The target is a DUF3227 domain-containing protein from the TACK group.

Target sequence: MLGVNVGDLLRKASEALGPSIHDVLKFHLRKNLGEDPFLVVEKNPRRFLDALMLTAGSENAVVYLKLLCIQLNKMGININETEFINAFKERKPDKLKKALGLT

Starting minibinder sequence: SNPLLLLIALLAFWAQQAEKNEDDRKELEEIIENVAKKVKSEKAKELAKKAKEAVKKGDFEEGRKYLKELLEEVEEEEEEQ

The two are predicted to dock like this:
Amino acid sequence: MLGVNVGDLLRKASEALGPSIHDVLKFHLRKNLGEDPFLVVEKNPRRFLDALMLTAGSENAVVYLKLLCIQLNKMGININETEFINAFKERKPDKLKKALGLT
Amino acid sequence: SNPLLLLIALLAFWAQQAEKNEDDRKELEEIIENVAKKVKSEKAKELAKKAKEAVKKGDFEEGRKYLKELLEEVEEEEEEQ
Repeated sequence: MLGVNVGDLLRKASEALGPSIHDVLKFHLRKNLGEDPFLVVEKNPRRFLDALMLTAGSENAVVYLKLLCIQLNKMGININETEFINAFKERKPDKLKKALGLT
Repeated sequence: SNPLLLLIALLAFWAQQAEKNEDDRKELEEIIENVAKKVKSEKAKELAKKAKEAVKKGDFEEGRKYLKELLEEVEEEEEEQ
């Protein structure tokens, strides 16, 4: 609650997918980006999406984002899937913050 | 980093979630079919087909079971190569 940000929410949602998905994907994303991917997504969602597509392919990227959305809804954040996924096309976090109810 | 392995793992998790959404079930079915075309061994192809048939019938517990077995089979194939 206090200090909740985009990166923290998405990290939590990703962790809910289990270590076989979360830890493996995080490792490869960190290698590609040169830093923690959940800090990158806080600043530049498009850079996160591009790295995800390069690391896992477009099909995996879409499925992963869909699963994140499902986990976020289970956490009580009422999120529209289309709005959520489209927010990652932006280089600024404004739309993603709005989709997550942080603005 | 094997994209096919990641996809199979995501599908197994997604099968657990798909029960309540018919559009998701149809999409899951389609992606499992594509996986069946990409796997190499006859055992892996059979497991993928069984997973697809289970999801098609709405038996997501069985579908997830076959997807987990498929993941193990593909992992073993990667280690032997």

All structures and binding outcomes described here are computational predictions, and none has been measured.

## Trial 1: position 9

With A to N at position 9, in helix 1, the binder is predicted to bind the target more tightly. The starting design has no reliable placement on the target, whereas the variant docks with N9 just grazing target S20 and I21. A polar amide may suit the neighborhood of a serine better than a methyl group does, but such light contacts do not fully explain the gain. The variant becomes the template, the best design so far and the basis for further edits.

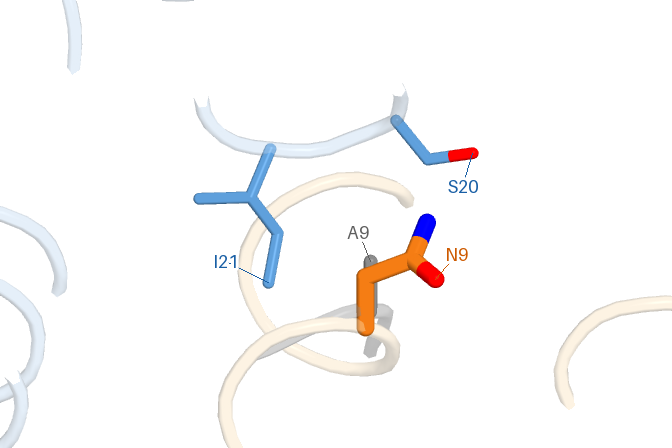
A to N at position 9, with the old side chain in gray, the new one in orange and target S20 and I21 in blue. These views use one predicted model apiece and draw its polar contacts as dashes; a bond that most other predictions lack is treated as absent in the text.

## Trial 2: positions 13, 17 and 31

This trial concerns F to W at position 13 and Q to Y at position 17, in helix 1, with I to S at position 31, in helix 2: predicted binding worsens. F13 rests against target L17, L67 and Q71, while W13 trades Q71 for I21 and hydrogen-bonds to the L17 backbone. Y17 keeps the hydrogen bond that Q17 makes to target K74, adds one to Q71 and lies against I70. S31 replaces a faint touch on target E59 and V63 with a hydrogen bond to E59.

Elsewhere, binder L10 gains target Y64, but binder W14 loses target L67. The larger rings may disturb nonpolar packing by more than the new hydrogen bonds repay, although no single edit can be blamed. The template is unchanged.

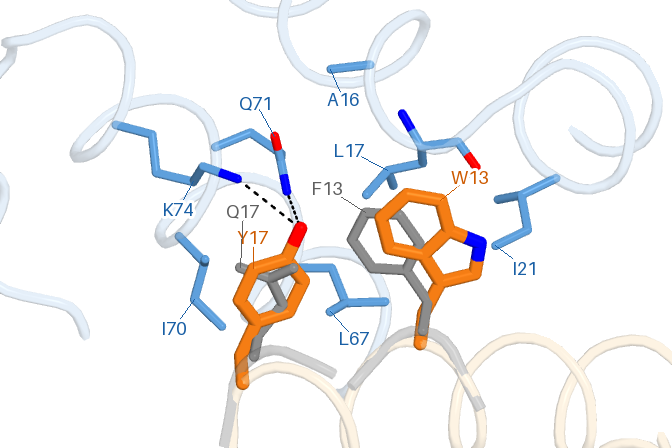
F to W at position 13 and Q to Y at position 17, with target A16, L17, I21, L67, I70, Q71 and K74.

## Trial 3: position 14

The variant with W to D at position 14, in helix 1, loses a great deal of predicted affinity. In the template, the indole of W14 covers target V63, K66 and L67. With aspartate, the binder has no dependable bound position. A short, charged side chain probably cannot cover this largely nonpolar patch and is costly to bury there. The edit is dropped.

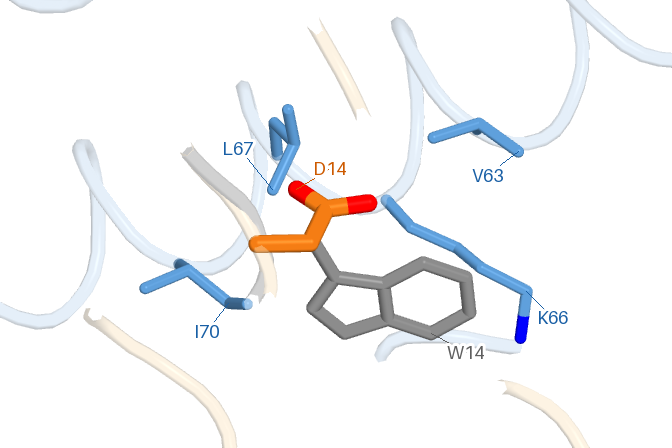
W to D at position 14, with the variant laid onto the template's pose beside target V63, K66, L67 and I70.

## Trial 4: position 6

Once L to S at position 6 is made in helix 1, the binder is expected to grip the target far more loosely than the template does. L6 sits against target L25 and N60, and the serine variant cannot be placed with confidence. Serine is small and polar, so the likely cost is the loss of leucine's hydrophobic bulk. L6 stays.

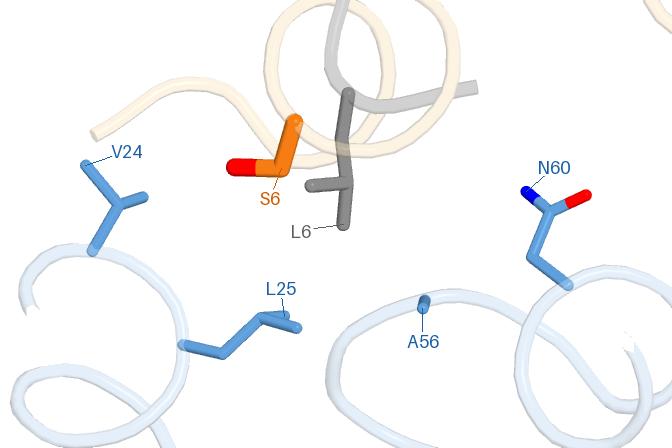
L to S at position 6, with target V24, L25, A56 and N60.

## Trial 5: position 10

The modeled complex suggests that L to Y at position 10, in helix 1, loosens binding relative to the template. L10 nestles among target I21, N60, V63 and L67. The variant docks differently, with Y10 against target V24, L25, H28, T55 and A56 and hydrogen-bonded to H28. Tyrosine may be too large for the space that leucine fills, displacing the binder into a less favorable arrangement. The template keeps L10.

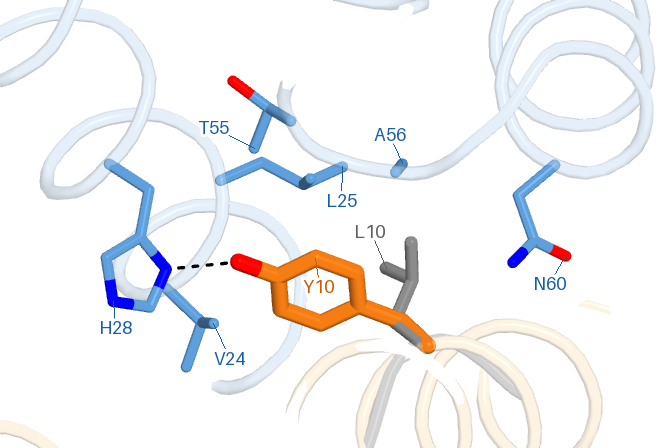
L to Y at position 10, with the old binder laid onto the new pose beside target V24, L25, H28, T55, A56 and N60.

## Trial 6: positions 6, 24 and 27

The binder is altered by L to P at position 6, in helix 1, and by D to P at position 24 and E to D at position 27, in helix 2. Its predicted grip is greatly loosened. In the template, L6 contacts target L25 and N60, D24 lies near the like-charged target E81, and E27 forms a salt bridge with target K66. The variant yields no credible complex.

Proline lacks a backbone amide hydrogen and can disrupt a helix, and aspartate has a shorter reach than glutamate. Either effect could outweigh any relief of charge repulsion, but the trial does not separate them. None of the edits is kept.

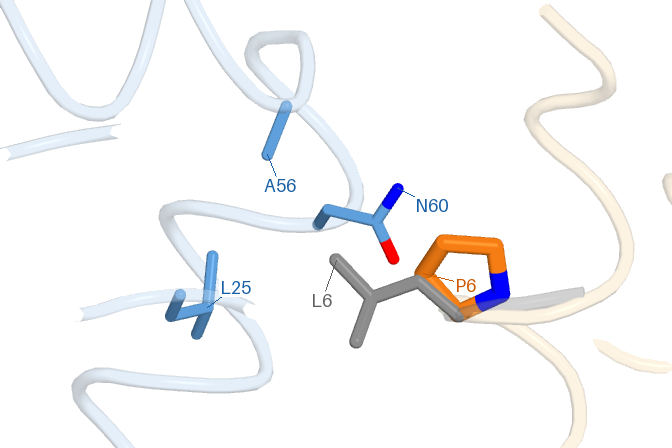
L to P at position 6, with the variant laid onto the template's pose beside target L25, A56 and N60.

## Trial 7: position 34

With N to S at position 34, in helix 2, the modeled binder appears to bind more tightly. N34 only brushes target E59, whereas S34 hydrogen-bonds to it, and binder L10 also gains contact with target Y64. The short hydroxyl side chain may be better placed than the amide to donate a hydrogen bond to this glutamate. The variant becomes the template.

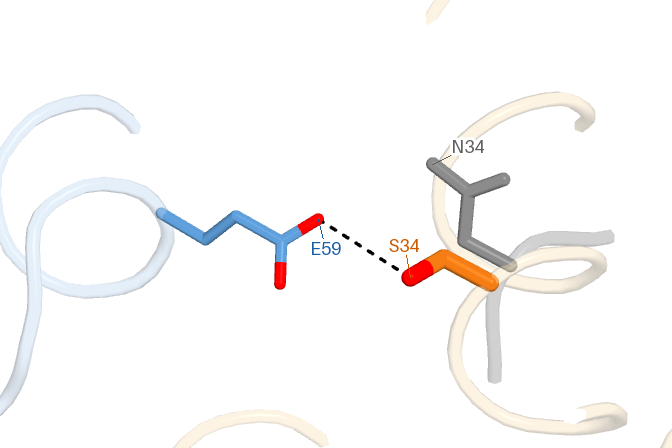
N to S at position 34, with target E59.

## Trial 8: position 7

The edit examined here is L to A at position 7, in helix 1: predicted binding worsens sharply. L7 leans on target N60 and also hydrogen-bonds to it through the binder backbone. The alanine variant has no well-defined docking. Because alanine favors helices and retains the same backbone groups, the loss probably reflects missing side-chain packing. L7 is retained.

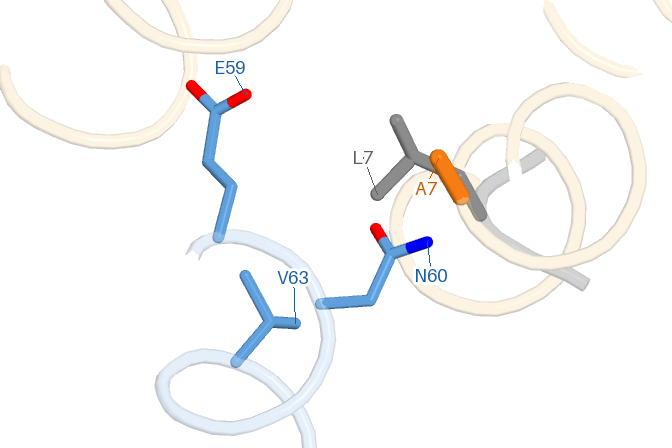
L to A at position 7, with target E59, N60 and V63.

## Trial 9: position 9

The variant with N to I at position 9 loses much of its computed affinity. In the current template N9 lies against target I21, but with isoleucine the binder's placement becomes uncertain. A nonpolar neighbor therefore need not call for a nonpolar partner. Since alanine also fares worse than asparagine, this position may need a polar group near target S20. The edit is discarded.

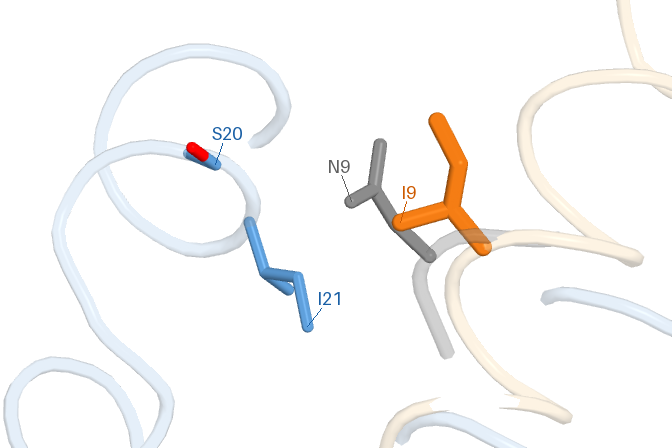
N to I at position 9, with target S20 and I21.

## Trial 10: position 14

Once W to F at position 14 is made, the binder is predicted to hold the target far more loosely than the template does. W14 spans target V63, K66 and L67, and no trustworthy complex emerges with phenylalanine. Aromatic character alone thus seems insufficient. Together with the aspartate result, this suggests that the patch needs the size and shape of the indole. W14 stays.

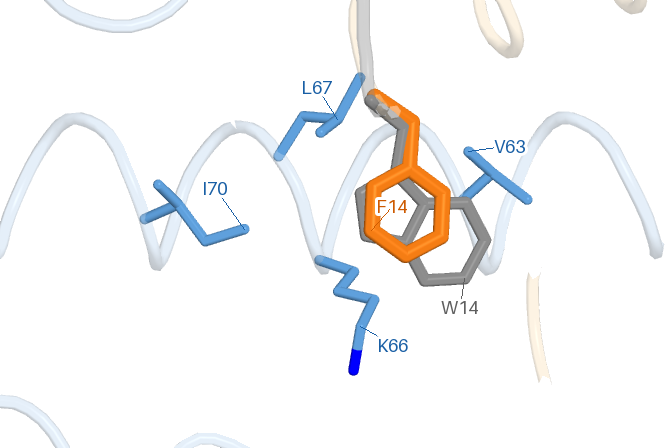
W to F at position 14, with the variant laid onto the template's pose beside target V63, K66, L67 and I70.

## Trial 11: position 27

Modeling suggests that E to A at position 27, in helix 2, greatly loosens binding relative to the template. The edit removes the carboxylate that pairs with target K66, and the binder no longer docks reliably. The salt bridge may help hold helix 2 in place and position the same lysine that binder W14 touches. The template keeps E27.

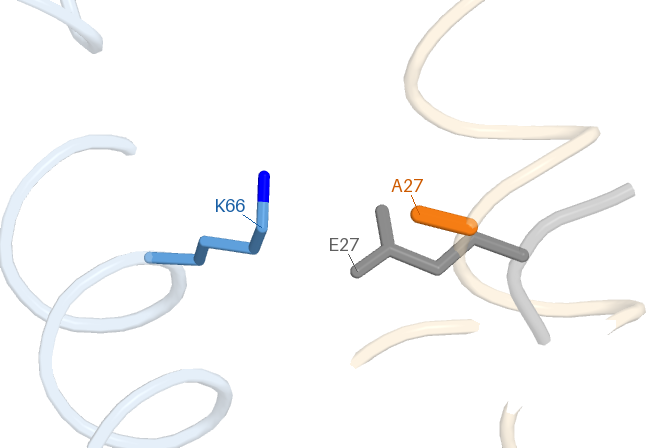
E to A at position 27, with target K66.

## Trial 12: position 7

The binder is altered by L to T at position 7. Its computed grip becomes much looser. L7 provides side-chain contact and a backbone hydrogen bond to target N60, while the threonine variant has no convincing bound arrangement. Threonine, like alanine, is shorter than leucine, which again points to lost packing, and its branching near the backbone is also less suited to a helix. The edit is not carried forward.

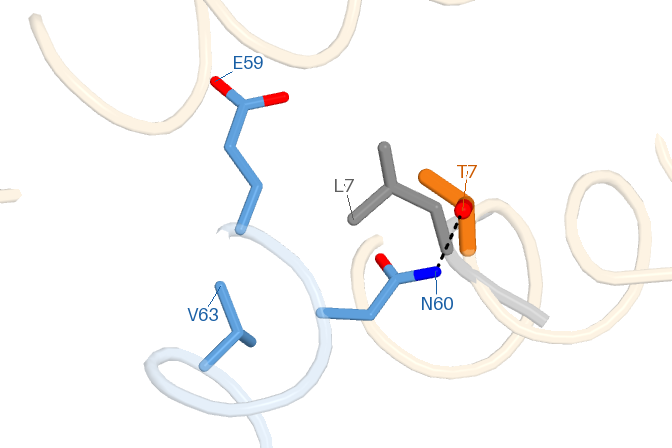
L to T at position 7, with target E59, N60 and V63.

## Trial 13: position 9

With N to D at position 9, the binder is predicted to bind about as tightly as the template. D9 preserves the contact with target I21 and adds a hydrogen bond to target S20, with no clear net benefit. Asparagine and aspartate have similar shapes, and both fare better than alanine or isoleucine, so a compact polar side chain seems to matter more than charge. N9 remains in the template.

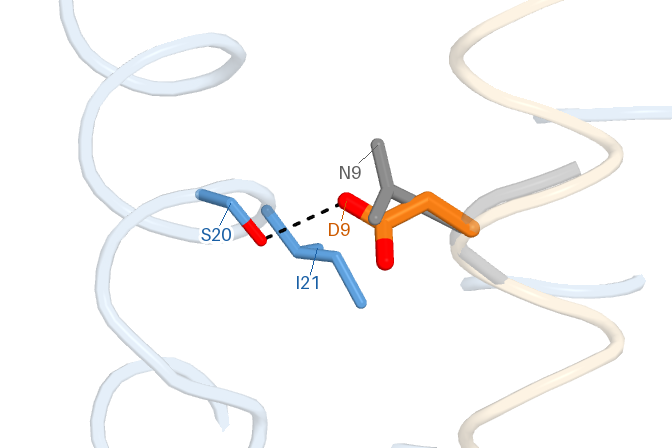
N to D at position 9, with target S20 and I21.

## Trial 14: position 2

This trial concerns N to F at position 2, at the start of helix 1: predicted binding improves greatly. N2 makes no consistent contact with the target, whereas F2 settles against target V24, H28 and A56. The ring probably buries a largely nonpolar surface that the template leaves uncovered. Y10 reaches these residues in trial 5 with a change in docking, while F2 adds them to the existing interface. The variant becomes the template.

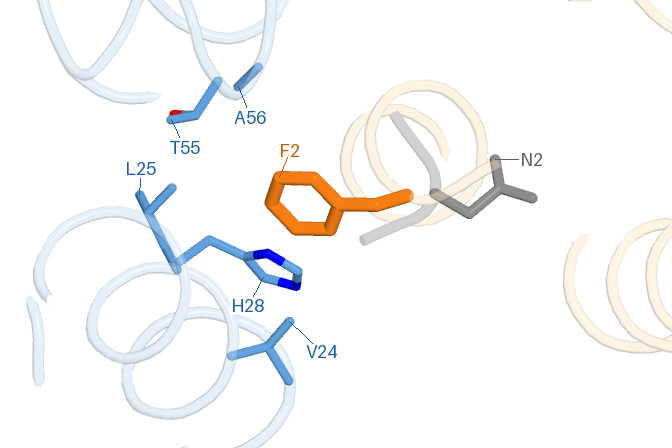
N to F at position 2, with target V24, L25, H28, T55 and A56.

## Trial 15: positions 17, 31 and 73

The variant with Q to E at position 17, I to Y at position 31 and E to Q at position 73 gains predicted affinity. In helix 1, E17 turns the hydrogen bond with target K74 into a salt bridge and lies against target I70. In helix 2, Y31 presses on target E59 and V63, which I31 scarcely reaches. Position 73, in helix 4, has no lasting target contact before or after.

Binder N9 also gains a hydrogen bond to target S20, and binder L11 meets target V63. Charge pairing and fuller packing are both plausible causes, but no edit is tested alone. All three enter the template.

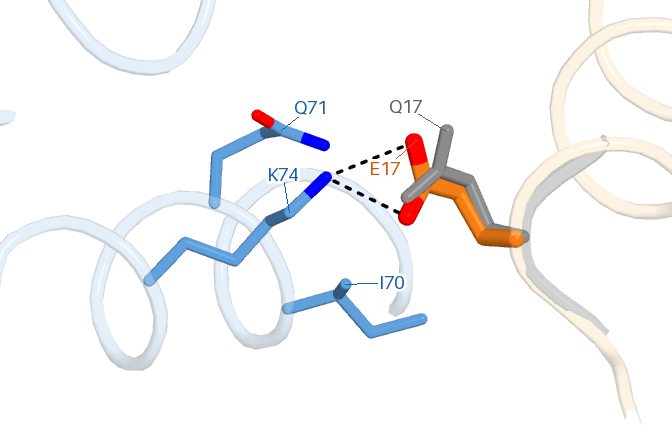
Q to E at position 17, with target I70, Q71 and K74.

## Trial 16: position 13

Once F to L at position 13 is made, the binder is expected to grip the target about as tightly as the template does. F13 touches target A16, L17, I21, L67 and Q71, of which leucine retains only L17 and L67. Binder E27 also comes near the like-charged target E81. The contacts do not explain why these changes cost so little, though covering the target leucines may be the main role of this position. F13 stays.

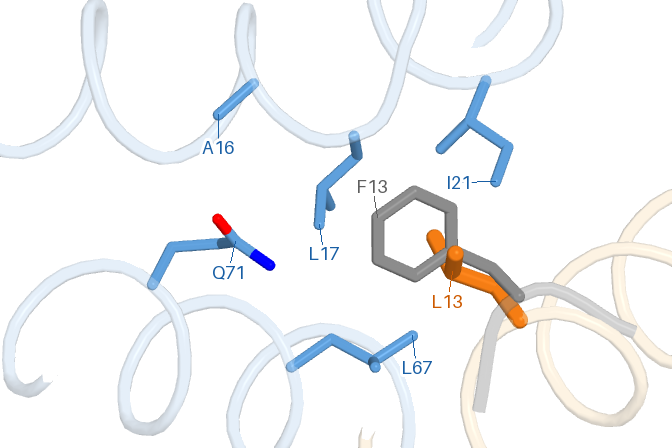
F to L at position 13, with target A16, L17, I21, L67 and Q71.

## Trial 17: positions 3, 20 and 68

The modeled complex suggests that P to R at position 3, K to G at position 20 and K to R at position 68 together leave binding essentially unchanged. In helix 1, R3 keeps the backbone hydrogen bond from P3 to target N60, touches target A56 and hydrogen-bonds to the backbone of target L54 and T55. Position 20, in a loop, and position 68, in helix 4, make no persistent target contact in either design.

Binder F2 gains target T55 and binder D24 forms a salt bridge with target K66, while binder E27 approaches target E81. Repulsion between these glutamates or added backbone flexibility might offset the gains, but the contacts do not settle the question. The edits are not kept.

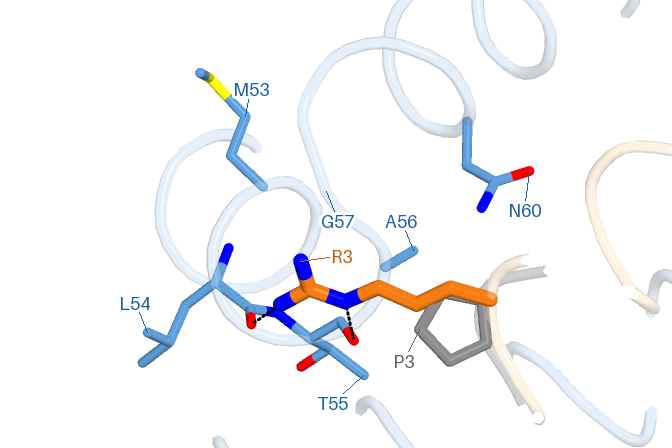
P to R at position 3, with target M53, L54, T55, A56, G57 and N60.

## Final design

The best design overall comes from trial 15 and is predicted to bind far better than the starting design, with a confidently modeled interface. It carries N to F at position 2, A to N at position 9, Q to E at position 17, I to Y at position 31, N to S at position 34 and E to Q at position 73.

Final sequence: SFPLLLLINLLAFWAQEAEKNEDDRKELEEYIESVAKKVKSEKAKELAKKAKEAVKKGDFEEGRKYLKELLEQVEEEEEEQ

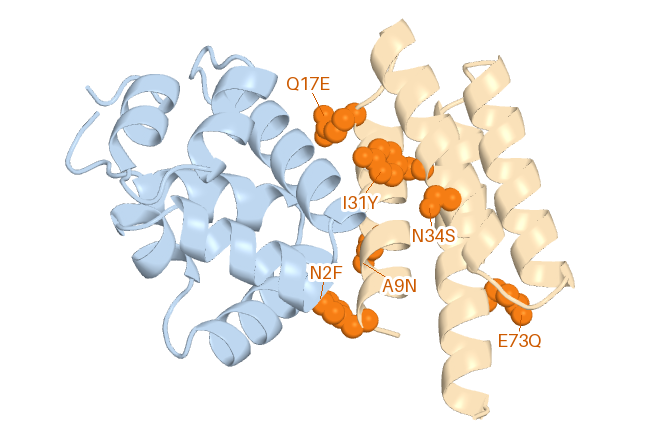
The whole final complex, with the target in pale blue, the binder in pale orange and the side chains that differ from the start as orange spheres.

## What the predictions favor

The predictions favor a hydrophobic face on binder helix 1, laid against the target's helices. It has leucines at positions 6 and 7 beside target N60, a leucine at position 10 among target I21, V63, Y64 and L67, and a tryptophan at position 14 over target V63, K66 and L67. Phenylalanine at position 2 extends this face to target V24, H28 and A56 for a large predicted gain. Position 13 accepts phenylalanine or leucine, while position 9 prefers asparagine or aspartate near target S20.

Around this face, the predictions favor complementary polar groups, notably glutamate at position 27 for target K66 and serine at position 34 for target E59. Glutamate at position 17, facing target K74, and tyrosine at position 31, against target E59 and V63, are supported only as part of a combined change. Binder K38 also pairs with target E59 but is untested.

The predictions disfavor smaller side chains at positions 6, 7 and 14, tyrosine at position 10, alanine or isoleucine at position 9, and removal of the charge at position 27. New helical prolines and larger rings at positions 13 and 17 also warrant caution, though they appear only in combined edits. Extra hydrogen bonds alone do not reliably improve predicted binding, so they are best added where the hydrophobic packing stays intact.